Interviewer: The target is the Veg protein from Clostridia.

Target sequence: MICKSDIANLKTDIFEKVGQKIIIKGSLGRSKAFTKEATIEKAYPNIFVVRYEENNSNVTYSYTDVLTRTVEVEVFDGTSYSPLIPPPVESKRKKHILNSSVNTQMNTVVV

Starting minibinder: QVEQMTDREILLTGEVYARRYEQYRRAGNVEELARREVALVDEESVRFMEEVQRAFARLLRRTGLDRSRRYRRYERLARDYVRVMRRLFERQ

Predicted structure:
Amino acid sequence: MICKSDIANLKTDIFEKVGQKIIIKGSLGRSKAFTKEATIEKAYPNIFVVRYEENNSNVTYSYTDVLTRTVEVEVFDGTSYSPLIPPPVESKRKKHILNSSVNTQMNTVVV
Amino acid sequence: QVEQMTDREILLTGEVYARRYEQYRRAGNVEELARREVALVDEESVRFMEEVQRAFARLLRRTGLDRSRRYRRYERLARDYVRVMRRLFERQ
Repeated sequence: MICKSDIANLKTDIFEKVGQKIIIKGSLGRSKAFTKEATIEKAYPNIFVVRYEENNSNVTYSYTDVLTRTVEVEVFDGTSYSPLIPPPVESKRKKHILNSSVNTQMNTVVV
Repeated sequence: QVEQMTDREILLTGEVYARRYEQYRRAGNVEELARREVALVDEESVRFMEEVQRAFARLLRRTGLDRSRRYRRYERLARDYVRVMRRLFERQ
């Protein structure tokens, strides 16, 4: 399901959404998760930069992190937050095979 | 456009590449994990990674951070990561 056209679409979407508020959700490992409010600050060909609201610090994510669901991003449209990429279908366990590689690598962007 | 990146953005991105490669090594299957990632990227992405890795190395020398054992290690890891990604990208 994930292919190179998906990265091109995501790049375009993120570029168009620079300046918008987002919620980033991810794993800290050991069954711990984080949820952070941020703003998309800049977009580049392989990575984008967000600024966390809680401490105004910048963090870099790759588009691969979003596509693999290593991090989940919701974008604020002025009224509500909605997923940047479509939610996982009912076959979540099959997609978790790729994401389980991520759970061994705390606080780092992974495929 | 790496030339549009700030020094902080270059530093952070180089660290991300280094930590990702370290995670692949700790998971014990660098080749397979890198191959999965390569399937998700395009030529523009790989070129950008190469440019950032070079900018990261230059930044470390310019700032003196290349004297830090931590940043010398990050530089090696980021370089190796980008090399593996380019190699596998060319072969798919």

Designer: Every structure and every change in binding here comes from computation, not measurement.

Interviewer: What happens with Met5Trp/Phe48Ile? The binder's Met5 rests on target Tyr44, and its Phe48 covers the target's Tyr44, Pro45, Asn46 and Ile47.

Designer: This mutant ranks far worse, with no reliable pose. Isoleucine may be too small to replace the ring, or tryptophan too bulky. The starting design remains the template.

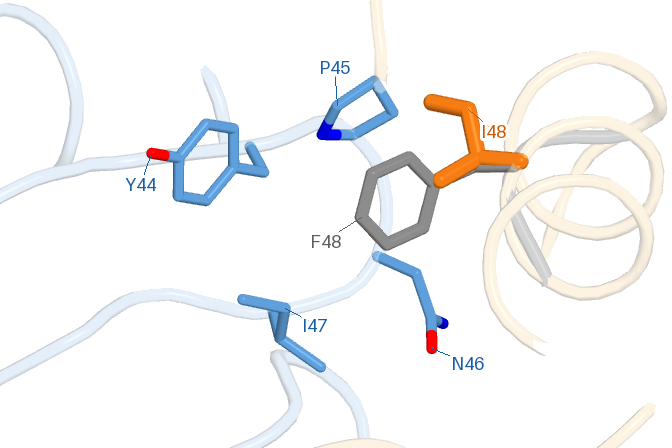
Phe48Ile on the template's pose by target Tyr44 to Ile47, with the old side chain gray, the new orange and target residues blue. In every panel, a dashed line is a polar contact in that particular model; the text goes by what most predictions agree on, which may be fewer bonds.

Interviewer: And Glu9Leu/Tyr17Arg? Glu9 forms a salt bridge with target Lys42 and a hydrogen bond with target Tyr44, while Tyr17 hydrogen-bonds to target Asn46.

Designer: It is a much poorer predicted binder, and its placement is uncertain. Leucine cannot make glutamate's polar bonds, though the arginine could also be responsible.

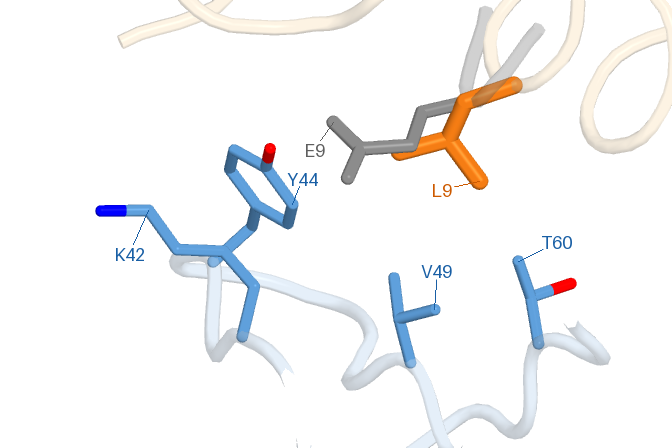
Glu9Leu beside target Lys42, Tyr44 and Val49.

Interviewer: Arg20Pro/Phe48Gln/Phe89His alters Phe48 again. Arg20 bonds to the target's Ser62 and Asp65, and Phe89 grazes its Lys4.

Designer: The set is predicted to be very harmful, leaving no trustworthy pose. Proline probably disrupts the binder's first helix, and glutamine gives up Phe48's broad nonpolar face.

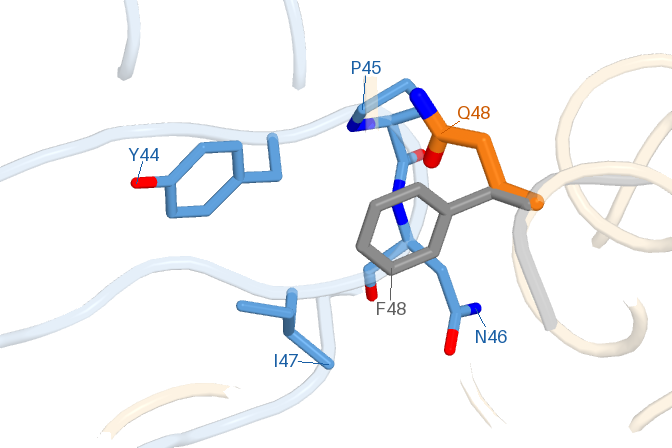
Phe48Gln on the template's pose, by target Tyr44 to Ile47.

Interviewer: What about Met5Phe/Gln92Trp? Met5 lies on target Tyr44, and the binder's terminal Gln92 brushes target Lys4.

Designer: It ranks far worse, without a convincing complex. Both aromatic replacements for Met5 fare badly, hinting that flexibility matters there, but neither comes alone.

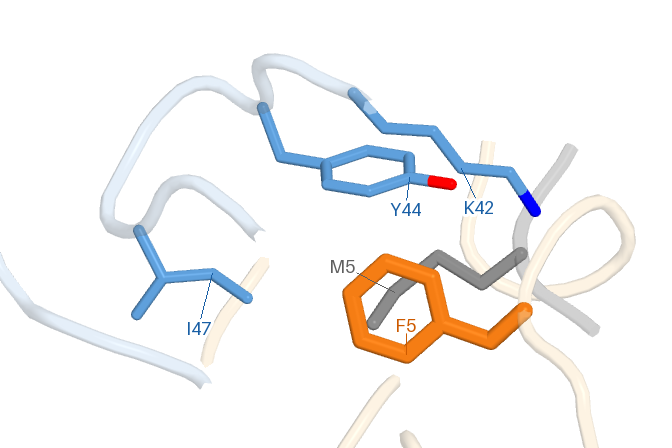
Met5Phe near target Lys42, Tyr44 and Ile47.

Interviewer: Arg20Met/Glu37Gln changes the arginine paired with target Asp65, and a glutamate just reaching target Thr64.

Designer: That gives a far poorer predicted binder with no dependable pose. Methionine is long but uncharged, so losing the salt bridge is a plausible cause.

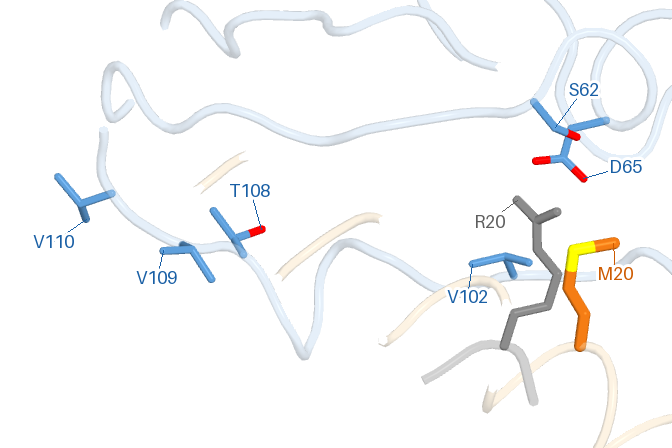
Arg20Met near target Ser62 and Asp65.

Interviewer: How does Thr13Val/Tyr24Asn/Met49Gln fare? Thr13 sits against target Ile47, Met49 against target Asn46, and Tyr24 has no lasting partner.

Designer: It ranks worse. Val13 still meets target Ile47, but Gln49 hardly reaches target Asn46. The pose moves, and the binder's Tyr17 and Ser45 lose hydrogen bonds to the target's Asn46 and Pro45 backbone. Weaker packing on that loop may be responsible.

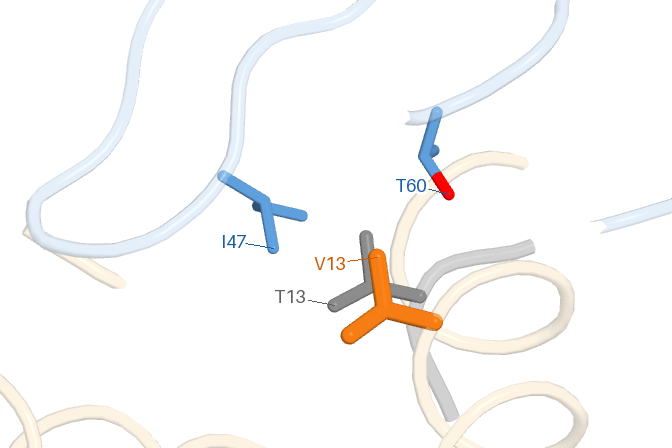
Thr13Val beside target Ile47 and Thr60.

Interviewer: Next is Val16His/Val46Ile. Val16 only skims target Thr60, and Val46 makes no regular contact.

Designer: This is a far better predicted binder and becomes the template. His16 lies against the target's Thr60 and Tyr61, hydrogen-bonding to its Thr60 backbone and Ser62. A polar ring seems to suit this strand, offering bonds that valine cannot. Ile46 stays off the interface, though an indirect contribution is possible.

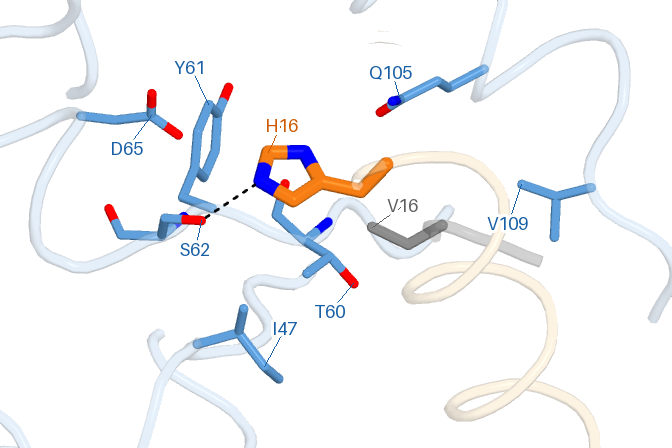
Val16His by target Thr60, Tyr61 and Ser62.

Interviewer: And Leu12Ser/Ser45Asp? Leu12 leans on target Asn58, while Ser45 hydrogen-bonds to the target's Lys11 and Pro45 backbone.

Designer: The pair is predicted to be helpful and is carried forward. Ser12 hydrogen-bonds to the target backbone at Asn58 and Thr60, and in the shifted pose binder Thr13 also bonds to that threonine. A small hydroxyl side chain probably lets the helix approach the strand. Asp45 forms a salt bridge with target Lys11, replacing those from the binder's Asp42 and Glu44.

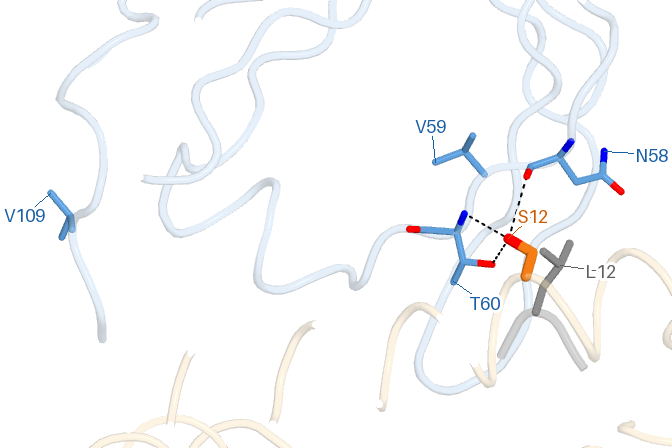
Leu12Ser along target Asn58, Val59 and Thr60.

Interviewer: What of Arg36Gln/Glu44Arg? Arg36 contacts the target's last residue, Val111, and Glu44 rests on target Pro45.

Designer: It is predicted to be harmless but no real gain, so the template stays. Gln36 lets go of the target's tail, while Arg44 still covers target Pro45. Neither that tail contact nor the charge at binder position 44 appears essential.

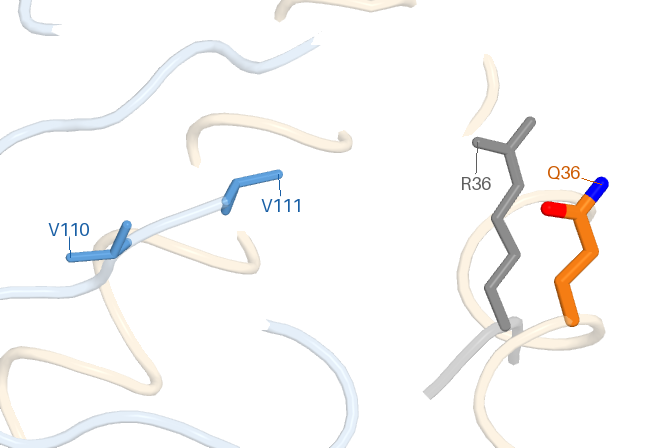
Arg36Gln near target Val110 and Val111.

Interviewer: Then Tyr24Trp/Val41Leu/Glu90Asp. Of these binder residues, only Val41 reaches the target, lightly at Lys4.

Designer: The mutant ranks worse. Leu41 brushes the target's Lys4 and Asn46, the other two remain away, and binder Tyr17 loses its hydrogen bond to target Asn46. That loss may matter, but its cause is unclear.

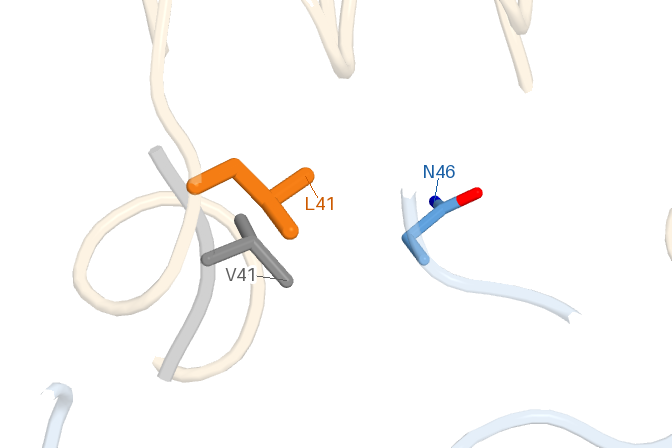
Val41Leu near target Asn46.

Interviewer: Consider Arg20Phe/Arg36Gln/Glu37Trp. Arg20 holds the target's Ser62 and Asp65, while Arg36 and, faintly, Glu37 meet its Val111.

Designer: It is a much poorer predicted binder. Both new rings lie against the target's tail, and Trp37 also reaches target Ile2 and Thr64. The binder shifts, and its Ser12 loses the bond to target Asn58. Extra nonpolar contact apparently cannot replace the polar anchors.

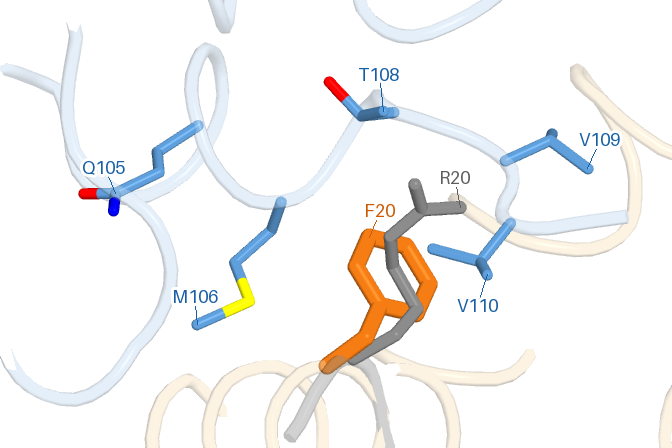
Arg20Phe by target Thr108, Val109 and Val110, with the old binder laid onto the new pose.

Interviewer: What about Ser12Asp/Thr13Asp/Asp45Leu? Ser12 and Thr13 both bond to target Thr60, and Asp45 pairs with target Lys11.

Designer: It ranks far worse, with no credible pose. Adjacent negative charges are probably costly to bury against the strand, and leucine cannot keep the salt bridge.

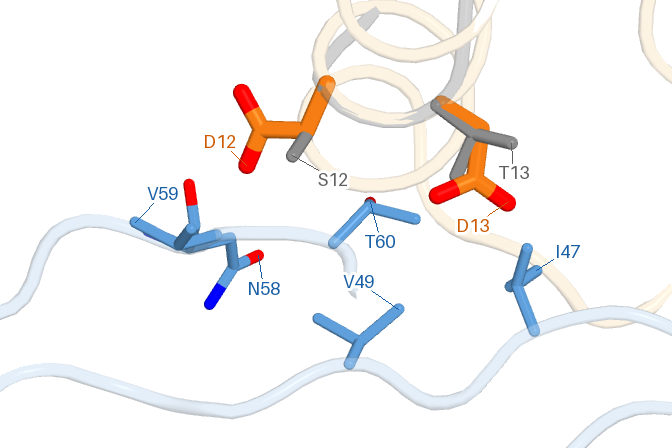
Ser12Asp/Thr13Asp on the template's pose, near target Ile47, Asn58 and Thr60.

Interviewer: Ala39Gln/Asp45Phe changes that same partner of target Lys11, plus an alanine grazing target Lys4.

Designer: These edits are predicted to be very harmful. Gln39 finds no partner, and Phe45 settles on the target's Ile7, Asn46 and Thr64. The salt bridge is gone, and the shifted pose breaks the bond from binder Ser12 to target Asn58. The lysine seems to need a polar partner here.

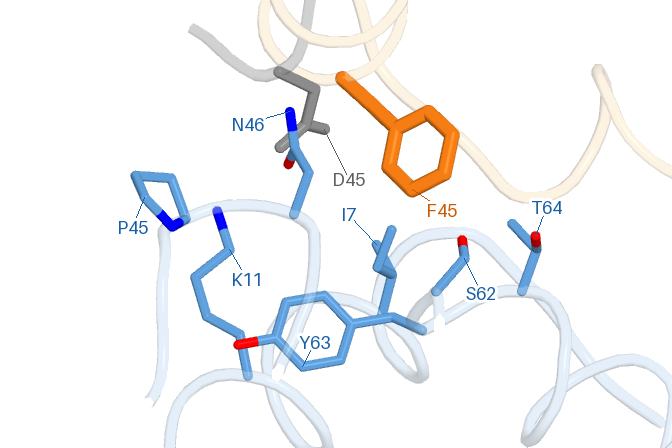
Asp45Phe among target Ile7, Lys11, Asn46 and Thr64.

Interviewer: And Arg36Val/Glu44Tyr, at the positions touching target Val111 and Pro45?

Designer: It ranks far worse. Tyr44 keeps the proline contact, and Val36 leaves the tail, as Gln36 does harmlessly with Arg44. The contacts don't explain this drop.

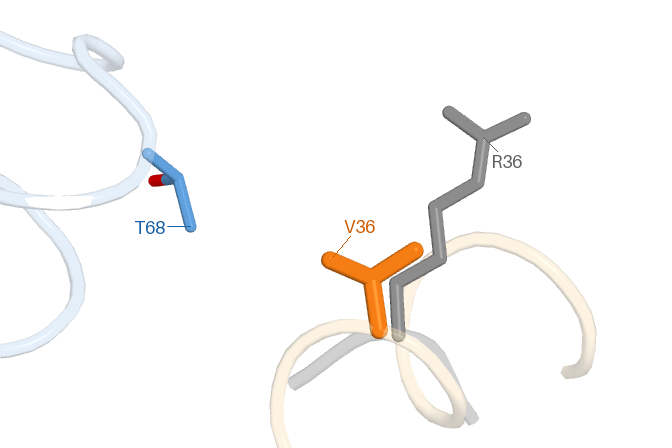
Arg36Val near target Thr68, with the old binder laid onto the new pose.

Interviewer: How about Glu9Gln/Arg20Lys/Val41Leu? Glu9 bonds to target Tyr44 but now sits near the like-charged target Glu41. Arg20 binds the target's Ser62 and Asp65, and Val41 skims its Lys4.

Designer: This is a better predicted binder and the new template. Gln9 hydrogen-bonds to both target Glu41 and Tyr44, probably relieving repulsion. Lys20 preserves the salt bridge and bonds to target Thr64. Leu41 makes only light contacts, and binder Tyr17 gains packing on target Ile47. No single edit can take the credit.

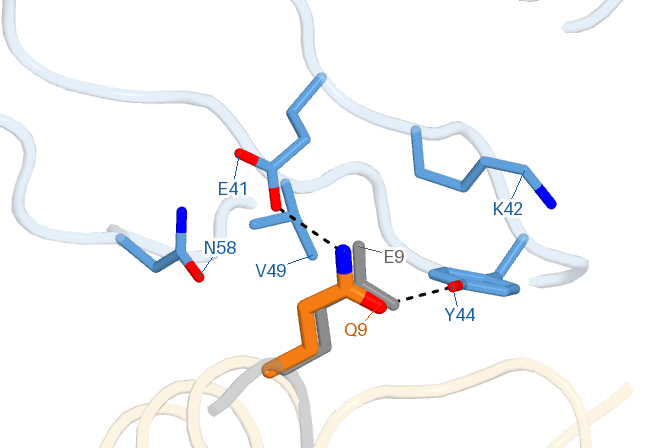
Glu9Gln by target Glu41, Tyr44 and Val49.

Interviewer: Take Ser12Arg/Glu37Leu/Leu40Ser. Ser12 bonds to the target's Asn58 and Thr60, Glu37 brushes its Ser62 and Thr64, and Leu40 covers its Ile2, Cys3 and Thr64.

Designer: The combination ranks far worse. Arg12 still touches target Asn58 but makes none of serine's hydrogen bonds, and binder Thr13 loses its backbone bond to target Thr60. Ser40 gives up target Cys3 and Thr64. Leu37's packing on target Thr64 and Val111 apparently cannot compensate.

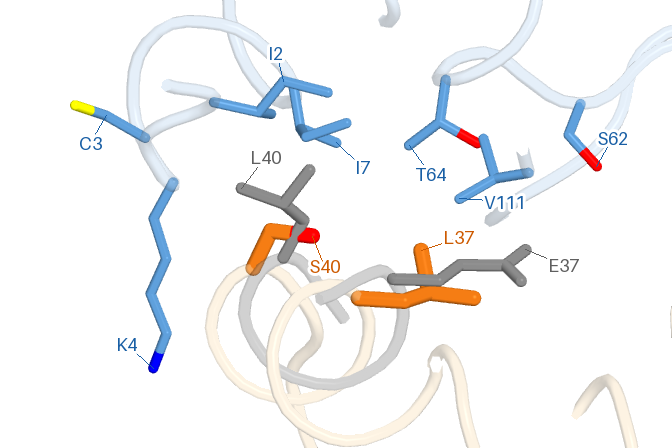
Glu37Leu/Leu40Ser near target Ile2, Cys3, Thr64 and Val111.

Interviewer: And Ser12Tyr/Tyr17Phe/Leu40Ile? Ser12 and Leu40 start with those same contacts, and Tyr17 meets target Asn46 and Ile47.

Designer: It is a far poorer predicted binder. Ile40 keeps leucine's contacts and adds target Ile7, but Phe17 lacks the hydroxyl that bonds to target Asn46. Tyr12 loses serine's bonds, and Thr13's backbone bond goes too, again suggesting that bulk at binder position 12 obstructs the strand.

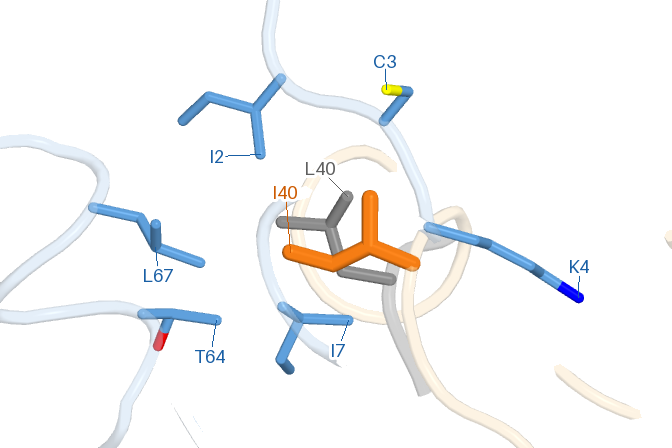
Leu40Ile among target Ile2, Cys3, Ile7 and Thr64.

Interviewer: Which design is best overall?

Designer: The last template, carrying Glu9Gln/Leu12Ser/Val16His/Arg20Lys/Val41Leu/Ser45Asp/Val46Ile. It ranks far better than the start, with a confidently predicted interface.

Final sequence: QVEQMTDRQILSTGEHYARKYEQYRRAGNVEELARREVALLDEEDIRFMEEVQRAFARLLRRTGLDRSRRYRRYERLARDYVRVMRRLFERQ

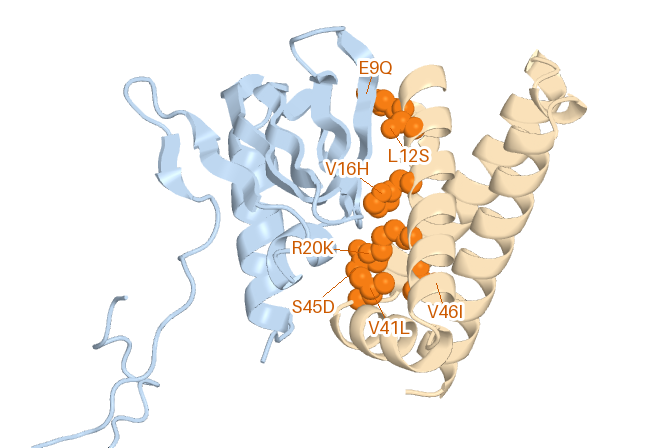
The final complex, target pale blue and binder pale orange, with side chains changed from the start as orange spheres.

Interviewer: What does this target want from a binder?

Designer: The predictions favor hydrogen bonds along the target's Asn58 to Ser62 stretch, from a small Ser12, Thr13 and the ring of His16. They favor a positive residue at binder position 20 for target Asp65, aspartate at 45 for target Lys11, and a neutral amide at 9 beside target Glu41. The binder's Met5, Tyr17, Phe48 and Met49 cover the target's Tyr44 to Ile47, with Tyr17 bonding to its Asn46, while an aliphatic residue at binder position 40 covers the target's Ile2 and Cys3.

Since edits always come in groups, individual roles are inferred. Still, the predictions argue against bulk or charge at binder position 12, aromatics at 5, shrinking Phe48, and trading the salt bridges at 20 and 45 for nonpolar contact.